# Editing a nanobody against ribonuclease VapC

The target is ribonuclease VapC from Cyanobacteriota, possibly a single domain of it, and the binder is a 116-residue nanobody. None of these binders has been made or tested: structures and binding effects alike are predictions.

Target: MTALGSSSLVLDASAVVRIIEGSSQAAALRDAVLRADLVLAPELMLTEVANALWRLQRSGQLEATGVQQRLSRAAELVDHIEPDRHLQVEALALACHLEHPVYDCLYLALARREAAALLTADRRMHELAERVLP

Starting design: QVQLVESGGGLVQPRGSLRLSCAASGFNVRRFDMSWYRQAPGKEREMVSTIERGSDITNYSDSVKGRFTISRDNAKNTVYLHMNSLKPEDTAVYYCNAGFLDVNPWGQGTQVTVSS

In silico complex, binder last:
């Protein structure tokens, strides 16, 4: 069977932040999300986005009243949030194998389980994905 | 890239029926809230109907409730507006729209004219 548009994506927080901030370099990331058949993330993604929004507010780049709306927009990009506890065993195994912190490996574990690509703006995450995803 | 193409409009007699189609490309209609709007000459664009992603909960403006039905066909990546019991005040250009804010959500529209 041919995998027609095998286009499930796992989003990491770096990609989401670029998209919701509307940077000019975000267009490719946004287009990938729009074209996907299914977009997933671990629960951790929303927490990481919330922390990134807090840092922007603290630095004066966002008003405090705008951070909640931005977090809601981040959630709207995703069709399914997978509870982190459902991923922990595989994420820990990947972390041990890759010698890399378990938090990032939650994304990799989800992507492996779902046969999805990882969409990231983080070069390190991209490199890890190349090692463990098909 | 992202494109919405409306079709199915035309000239119809009062109490007639039409089915409008909105063919989407560049994104999957099932993943977003989808809406129909209309704009009559000299008036502001107004919401006609919405269908929520996931739940497929539908909403209608009071002026069309009970007469119009929104639906989507995910396999064809198309949203429909079934219009029954058409009235002259339904005359407008009809547009479909996707619920994501940082792309142009509007197509060219399709003209519906209900004659007396």
């Amino acid at each position: 069977m041919t995998a027609l548009g095998s286009s499930s994506l796992v989003l990491d927080a770096s990609a989401v932040v670029r998209i919701i901030e509307g940077s000019s370099q975000a267009a490719a990331l946004r287009d990938a999300v729009l074209r996907a058949d299914l977009v997933l993330a671990p629960e951790l993604m929303l927490t990481e986005v919330a922390n990134a929004l807090w840092r922007l507010q603290r630095s004066g780049q966002l008003e405090a009243t705008g951070v909640q709306q931005r977090l809601s927009r981040a959630a709207e990009l995703v069709d399914h949030i997978e509870p982190d506890r459902h991923l922990q065993v595989e994420a820990l195994a990947l972390a041990c194998h890759l010698e890399h912190p378990v938090y990032d490996c939650l994304y990799l574990a989800l992507a492996r389980r779902e046969a999805a690509a990882l969409l990231t703006a983080d070069r390190r995450m991209h490199e890890l994905a190349e090692r463990v995803l098909p | 890239q992202v494109q919405l193409v409306e079709s199915g409009g035309g000239l119809v007699q009062p109490r007639g029926s039409l089915r409008l189609s909105c063919a989407a490309s560049g994104f999957n209609v099932r993943r977003f809230d989808m809406s129909w709007y209309r704009q009559a000459p000299g008036k502001e664009r107004e919401m006609v109907s919405t269908i929520e992603r996931g739940s497929d909960i539908t909403n209608y403006s009071d002026s069309v409730k009970g007469r119009f039905t929104i639906s989507r066909d995910n396999a064809k990546n198309t949203v429909y507006l079934h219009m029954n019991s058409l009235k002259p005040e339904d005359t407008a250009v009809y547009y479909c729209n996707a619920g994501f804010l940082d792309v142009n959500p509007w197509g060219q529209g399709t003209q519906v004219t209900v004659s007396s």

Numbering runs sequentially along each chain, without an antibody scheme.

The nanobody sits against two target helices and the neighboring loops and strand. In its CDR1 loop, F27 and F32 rest on target L34, N28 hydrogen-bonds to target D37 and the A36 backbone, and binder R30 bonds to the D37 backbone. Binder R31 reaches the backbone of target V33 and L77 and forms a salt bridge with target D79, as does R53 from CDR2. In CDR3, F100 meets target L34, L101 meets target R73, and D102 and V103 lie against target R30.

Each trial is compared with the parent, the best design so far.

## Trial 1: N to K at position 28, R to Y at position 30

Predicted binding is improved. Binder K28 trades asparagine's hydrogen bonds for packing and a salt bridge with target D37, a natural pairing of opposite charges. Binder Y30 keeps the bond to the D37 backbone, and binder L101 gains contact with target I19. Neither edit can take sole credit, and both enter the new parent.

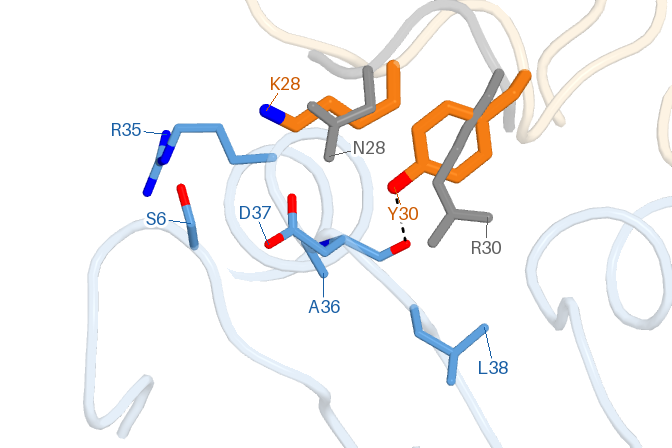
Positions 28 (N to K) and 30 (R to Y) near target A36, D37 and L38, with old side chains gray, new ones orange and target residues blue. These views use one predicted model apiece and draw its polar contacts as dashes; some don't hold up in repeat predictions, and the text doesn't count them.

## Trial 2: L to M at position 101

Predicted binding is essentially unchanged, so the parent stays. Binder L101 lies against target I19, R73 and L77, whereas the more flexible methionine makes no lasting contact. Binder R31 gains a hydrogen bond to the target L34 backbone, which may offset the loss.

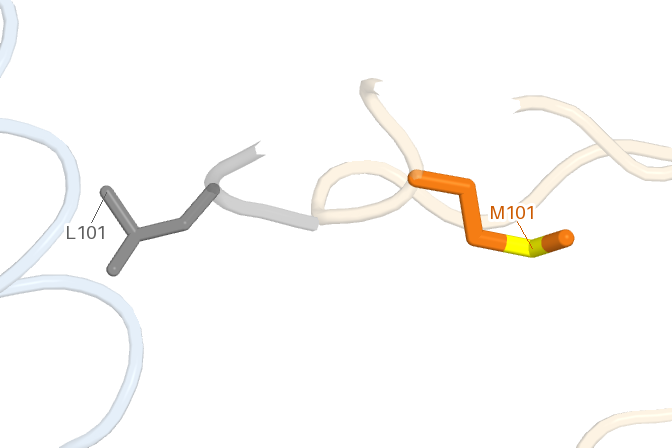
L to M at position 101, with the old binder laid onto the new pose and no target residue close enough to draw.

## Trial 3: F to I at position 100

The variant scores about level with the parent and is not kept. Isoleucine rests on target L34 as phenylalanine does, suggesting that a nonpolar side chain suffices without a ring. Binder R31 gains a bond to the L34 backbone, while binder L101 loses target I19.

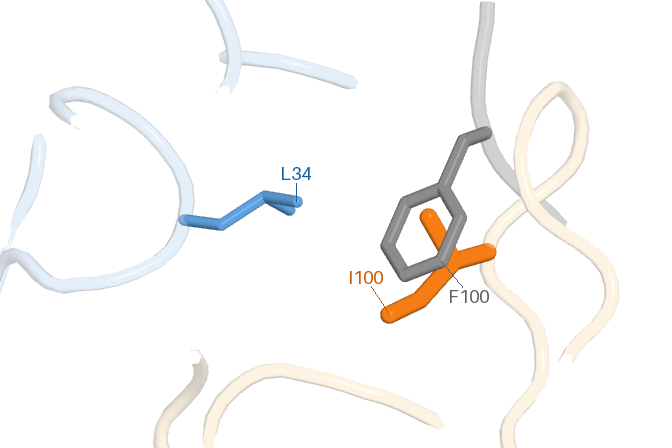
F to I at position 100, beside target L34.

## Trial 4: L to R at position 101

This edit is expected to hurt greatly, and leucine stays. The variant cannot be placed reliably on the target. Arginine would bring a positive charge up to nonpolar target I19 and L77 and like-charged R73, a plausible mismatch.

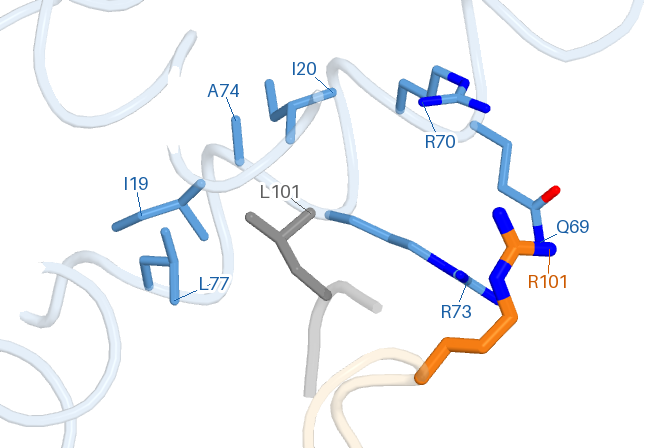
L to R at position 101, laid onto the earlier pose near target I19, R73 and L77.

## Trial 5: Y to F at position 30, L to P at position 101

The pair scores far below the parent and is dropped. Lacking tyrosine's hydroxyl, binder F30 loses the bond to the target D37 backbone and finds no stable replacement. Binder P101 keeps target L77 but loses I19 and R73, and its ring may constrain the loop. Either edit could be responsible.

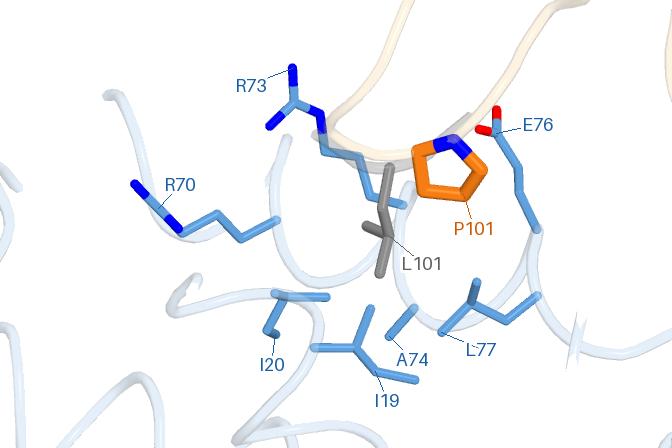
L to P at position 101, near target I19, R73 and L77.

## Trial 6: F to Y at position 32, L to W at position 101

This variant is superior by the score and becomes the parent. Binder Y32 still rests on target L34. Binder W101 spreads across target I19, R30, V33, L34 and L77, a largely nonpolar surface that suits its broad rings. Binder R31 and R53 lose bonds to the target backbone at L77 and at E76 and V78, respectively. The wider packing may outweigh those losses, but this trial cannot separate the edits.

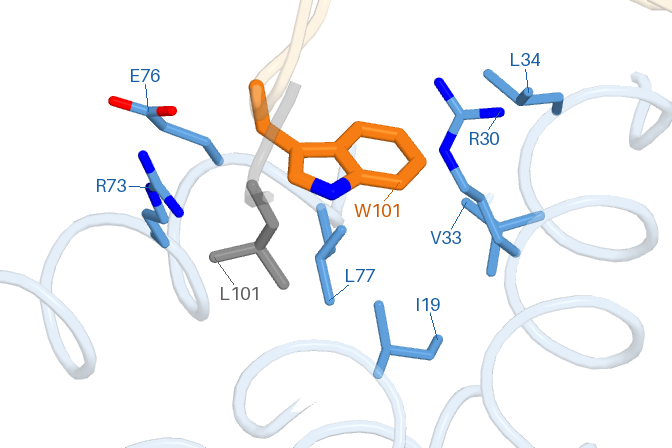
L to W at position 101, among target I19, R30, V33, L34 and L77.

## Trial 7: G to S at position 26, Y to W at position 30

Predicted binding is sharply reduced, and neither edit is kept. Binder position 26 only grazes target L34 and R35 with either residue. Binder W30 preserves tyrosine's packing and backbone bond at target D37. The contacts do not explain the decline.

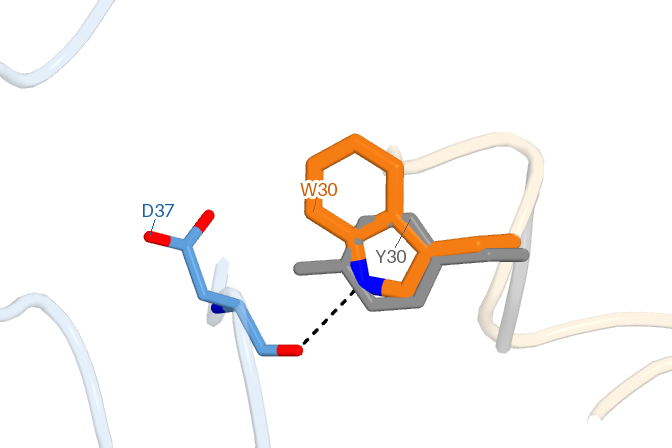
Y to W at position 30, beside target D37.

## Trial 8: W to P at position 101

The variant is far inferior by the score, so tryptophan stays. Binder P101 touches target E76 and L77 and bonds through its backbone to R73, while binder R53 regains its bond to the E76 backbone. Contact with target I19, R30, V33 and L34 disappears. Proline probably covers too little of this patch and may also distort CDR3.

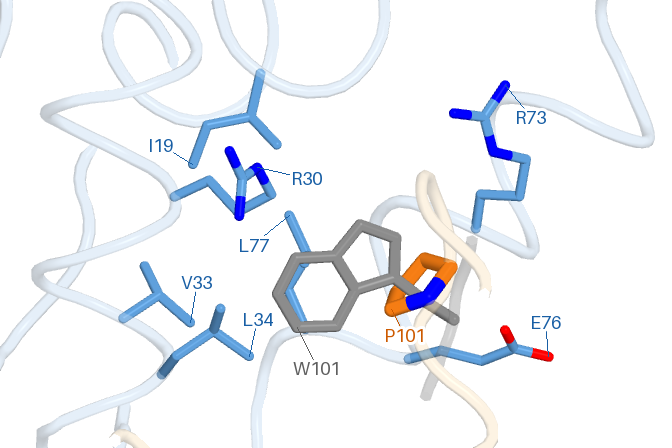
W to P at position 101, near target I19, V33, R73, E76 and L77.

## Trial 9: F to I at position 27, K to R at position 28

Together these edits are expected to hurt considerably, and both are discarded. In the parent, binder F27 rests on target L34 and binder K28 pairs with target D37. The replacements preserve nonpolar character and positive charge, yet no dependable pose emerges. Shape may matter, though the cause is unresolved.

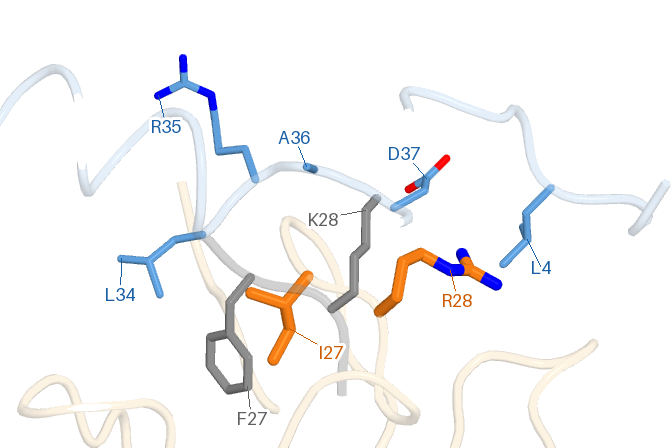
Positions 27 (F to I) and 28 (K to R), near target L34, R35 and D37.

## Trial 10: R to A at position 31, Y to R at position 32

The result scores far below the parent, which stands. Binder R31 bonds to the backbone of target V33, L34 and A36, lies against V39 and forms a salt bridge with D79. Alanine cannot supply that network, and binder R32 would put a charge against target L34. Either change could explain why the binder's placement becomes uncertain.

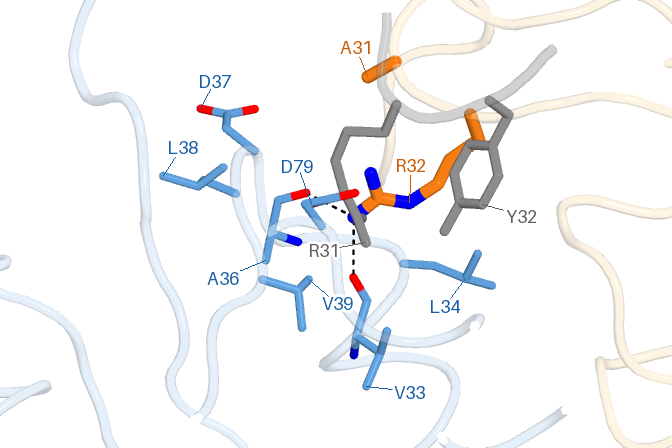
Positions 31 (R to A) and 32 (Y to R), near target V33, L34, A36 and D79.

## Trial 11: R to V at position 31, W to H at position 101

Predicted binding is greatly reduced, and the parent is retained. No trustworthy pose is found. Binder V31 has no charge to offer target D79, while binder H101 is smaller and more polar than the tryptophan covering target I19, V33 and L34. Both changes may contribute.

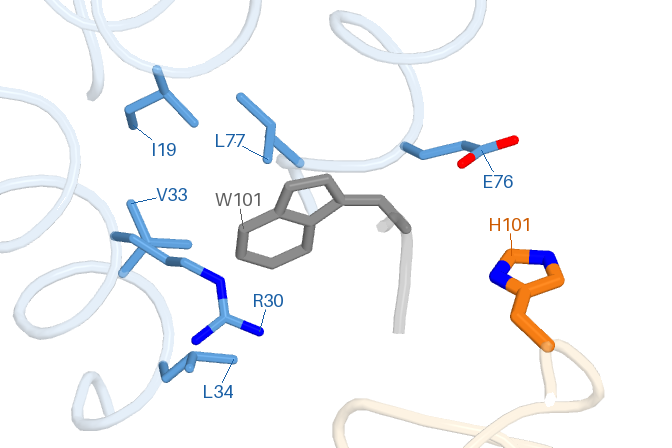
W to H at position 101, laid onto the earlier pose near target I19, V33, L34 and L77.

## Trial 12: R to G at position 31, Y to N at position 32

This pair is much inferior by the score and is set aside. Glycine removes the side chain that reaches target D79, and asparagine replaces the ring on target L34 with a small polar group. With no reliable pose, their separate effects are unknown.

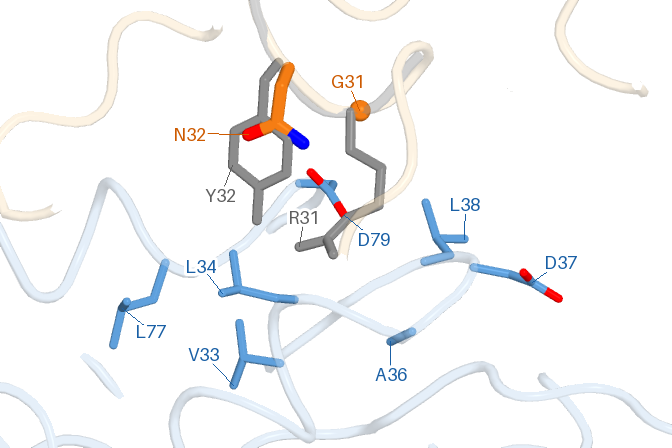
Positions 31 (R to G) and 32 (Y to N), laid onto the earlier pose near target L34 and D79.

## Trial 13: R to S at position 31, V to Y at position 103

These edits are expected to hurt badly and are not carried forward. The variant has no convincing placement. Serine can hydrogen-bond but lacks arginine's reach and charge. Binder V103 only brushes target R30, so there is little contact to lose, although tyrosine's bulk could cause trouble of its own.

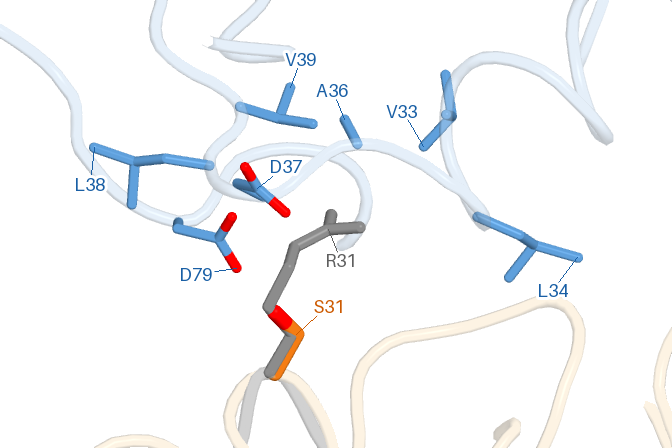
R to S at position 31, laid onto the earlier pose near target V33, A36 and D79.

## Trial 14: K to L at position 28, R to M at position 31

The variant scores well below the parent and is dropped. Both replacements are sizeable but uncharged, so neither can maintain the salt bridges to target D37 and D79. The pose becomes unreliable, consistent with a need for positive charge along this acidic edge.

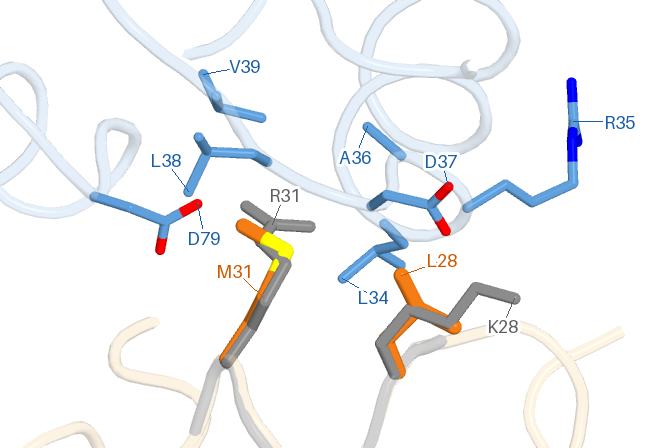
Positions 28 (K to L) and 31 (R to M), laid onto the earlier pose near target D37 and D79.

## Trial 15: Y to F at position 32

Predicted binding is improved, making this the parent. Both rings rest on target L34, so the contacts do not explain the gain; perhaps the hydroxyl is unwelcome beside a nonpolar residue. This design differs from the trial 1 design only by binder W101, which points to tryptophan as the source of the gain in trial 6.

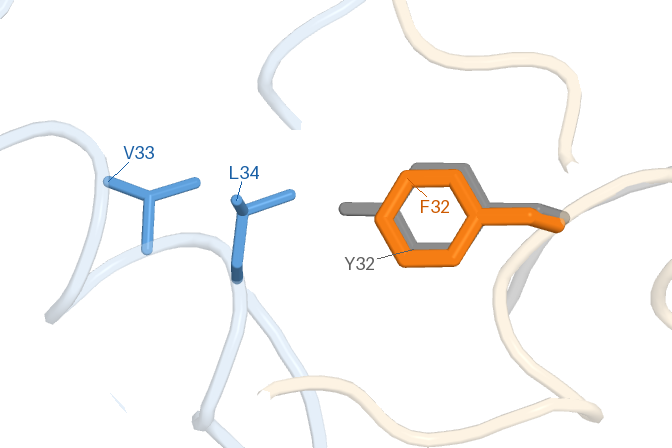
Y to F at position 32, beside target V33 and L34.

## Trial 16: F to E at position 100

This edit is expected to hurt severely, so phenylalanine stays. Glutamate would replace a ring on target L34 with a charge, and no credible pose results. Since isoleucine is tolerated in trial 3, the position probably needs nonpolar character.

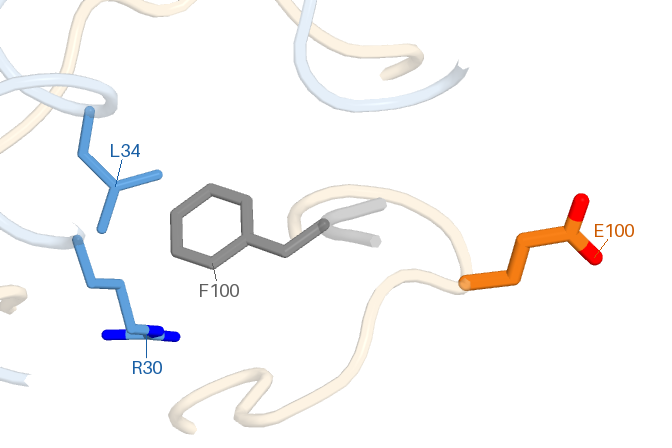
F to E at position 100, laid onto the earlier pose near target R30 and L34.

## Trial 17: F to E at position 100, V to I at position 103

The pair is far inferior by the score, and the parent stands. Placement is again uncertain. Glutamate alone produces a large decline in trial 16, and slightly enlarging binder position 103, at the fringe of target R30, does not rescue it.

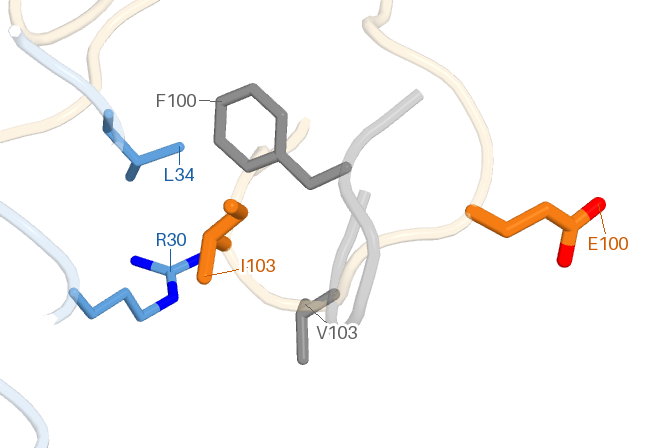
Positions 100 (F to E) and 103 (V to I), laid onto the earlier pose near target R30 and L34.

## The final design

The best design comes from trial 15. It carries N to K at position 28, R to Y at position 30 and L to W at position 101. It scores far above the start, and its interface is predicted with moderate confidence.

Final design: QVQLVESGGGLVQPRGSLRLSCAASGFKVYRFDMSWYRQAPGKEREMVSTIERGSDITNYSDSVKGRFTISRDNAKNTVYLHMNSLKPEDTAVYYCNAGFWDVNPWGQGTQVTVSS

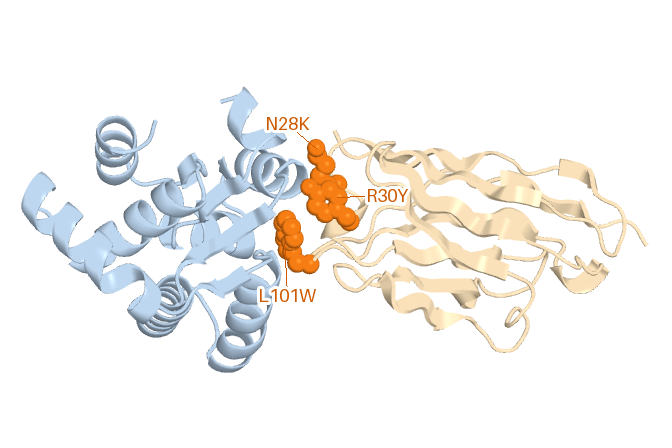
The final complex, with the target pale blue, the binder pale orange and side chains that differ from the start as orange spheres.

## What this target wants from a binder

The predictions favor nonpolar cover around target L34, supplied by binder F27, F32 and F100, with isoleucine tolerated at 100. Tryptophan is preferred at binder position 101, spanning target I19, R30, V33, L34, R73 and L77.

Around that patch, they favor complementary charges and hydrogen bonds: binder K28 with target D37, binder Y30 with the D37 backbone, and binder R31 with target D79 and the backbone of V33, L34 and A36. Every variant lacking R31 scores far lower, though each also carries a second edit. Binder D102 pairs with target R30, but its importance is untested.

The predictions disfavor glutamate at binder position 100, arginine or proline at 101, and, more tentatively, loss of the positive charge at 31. Even tyrosine's extra hydroxyl at 32 is expected to hurt.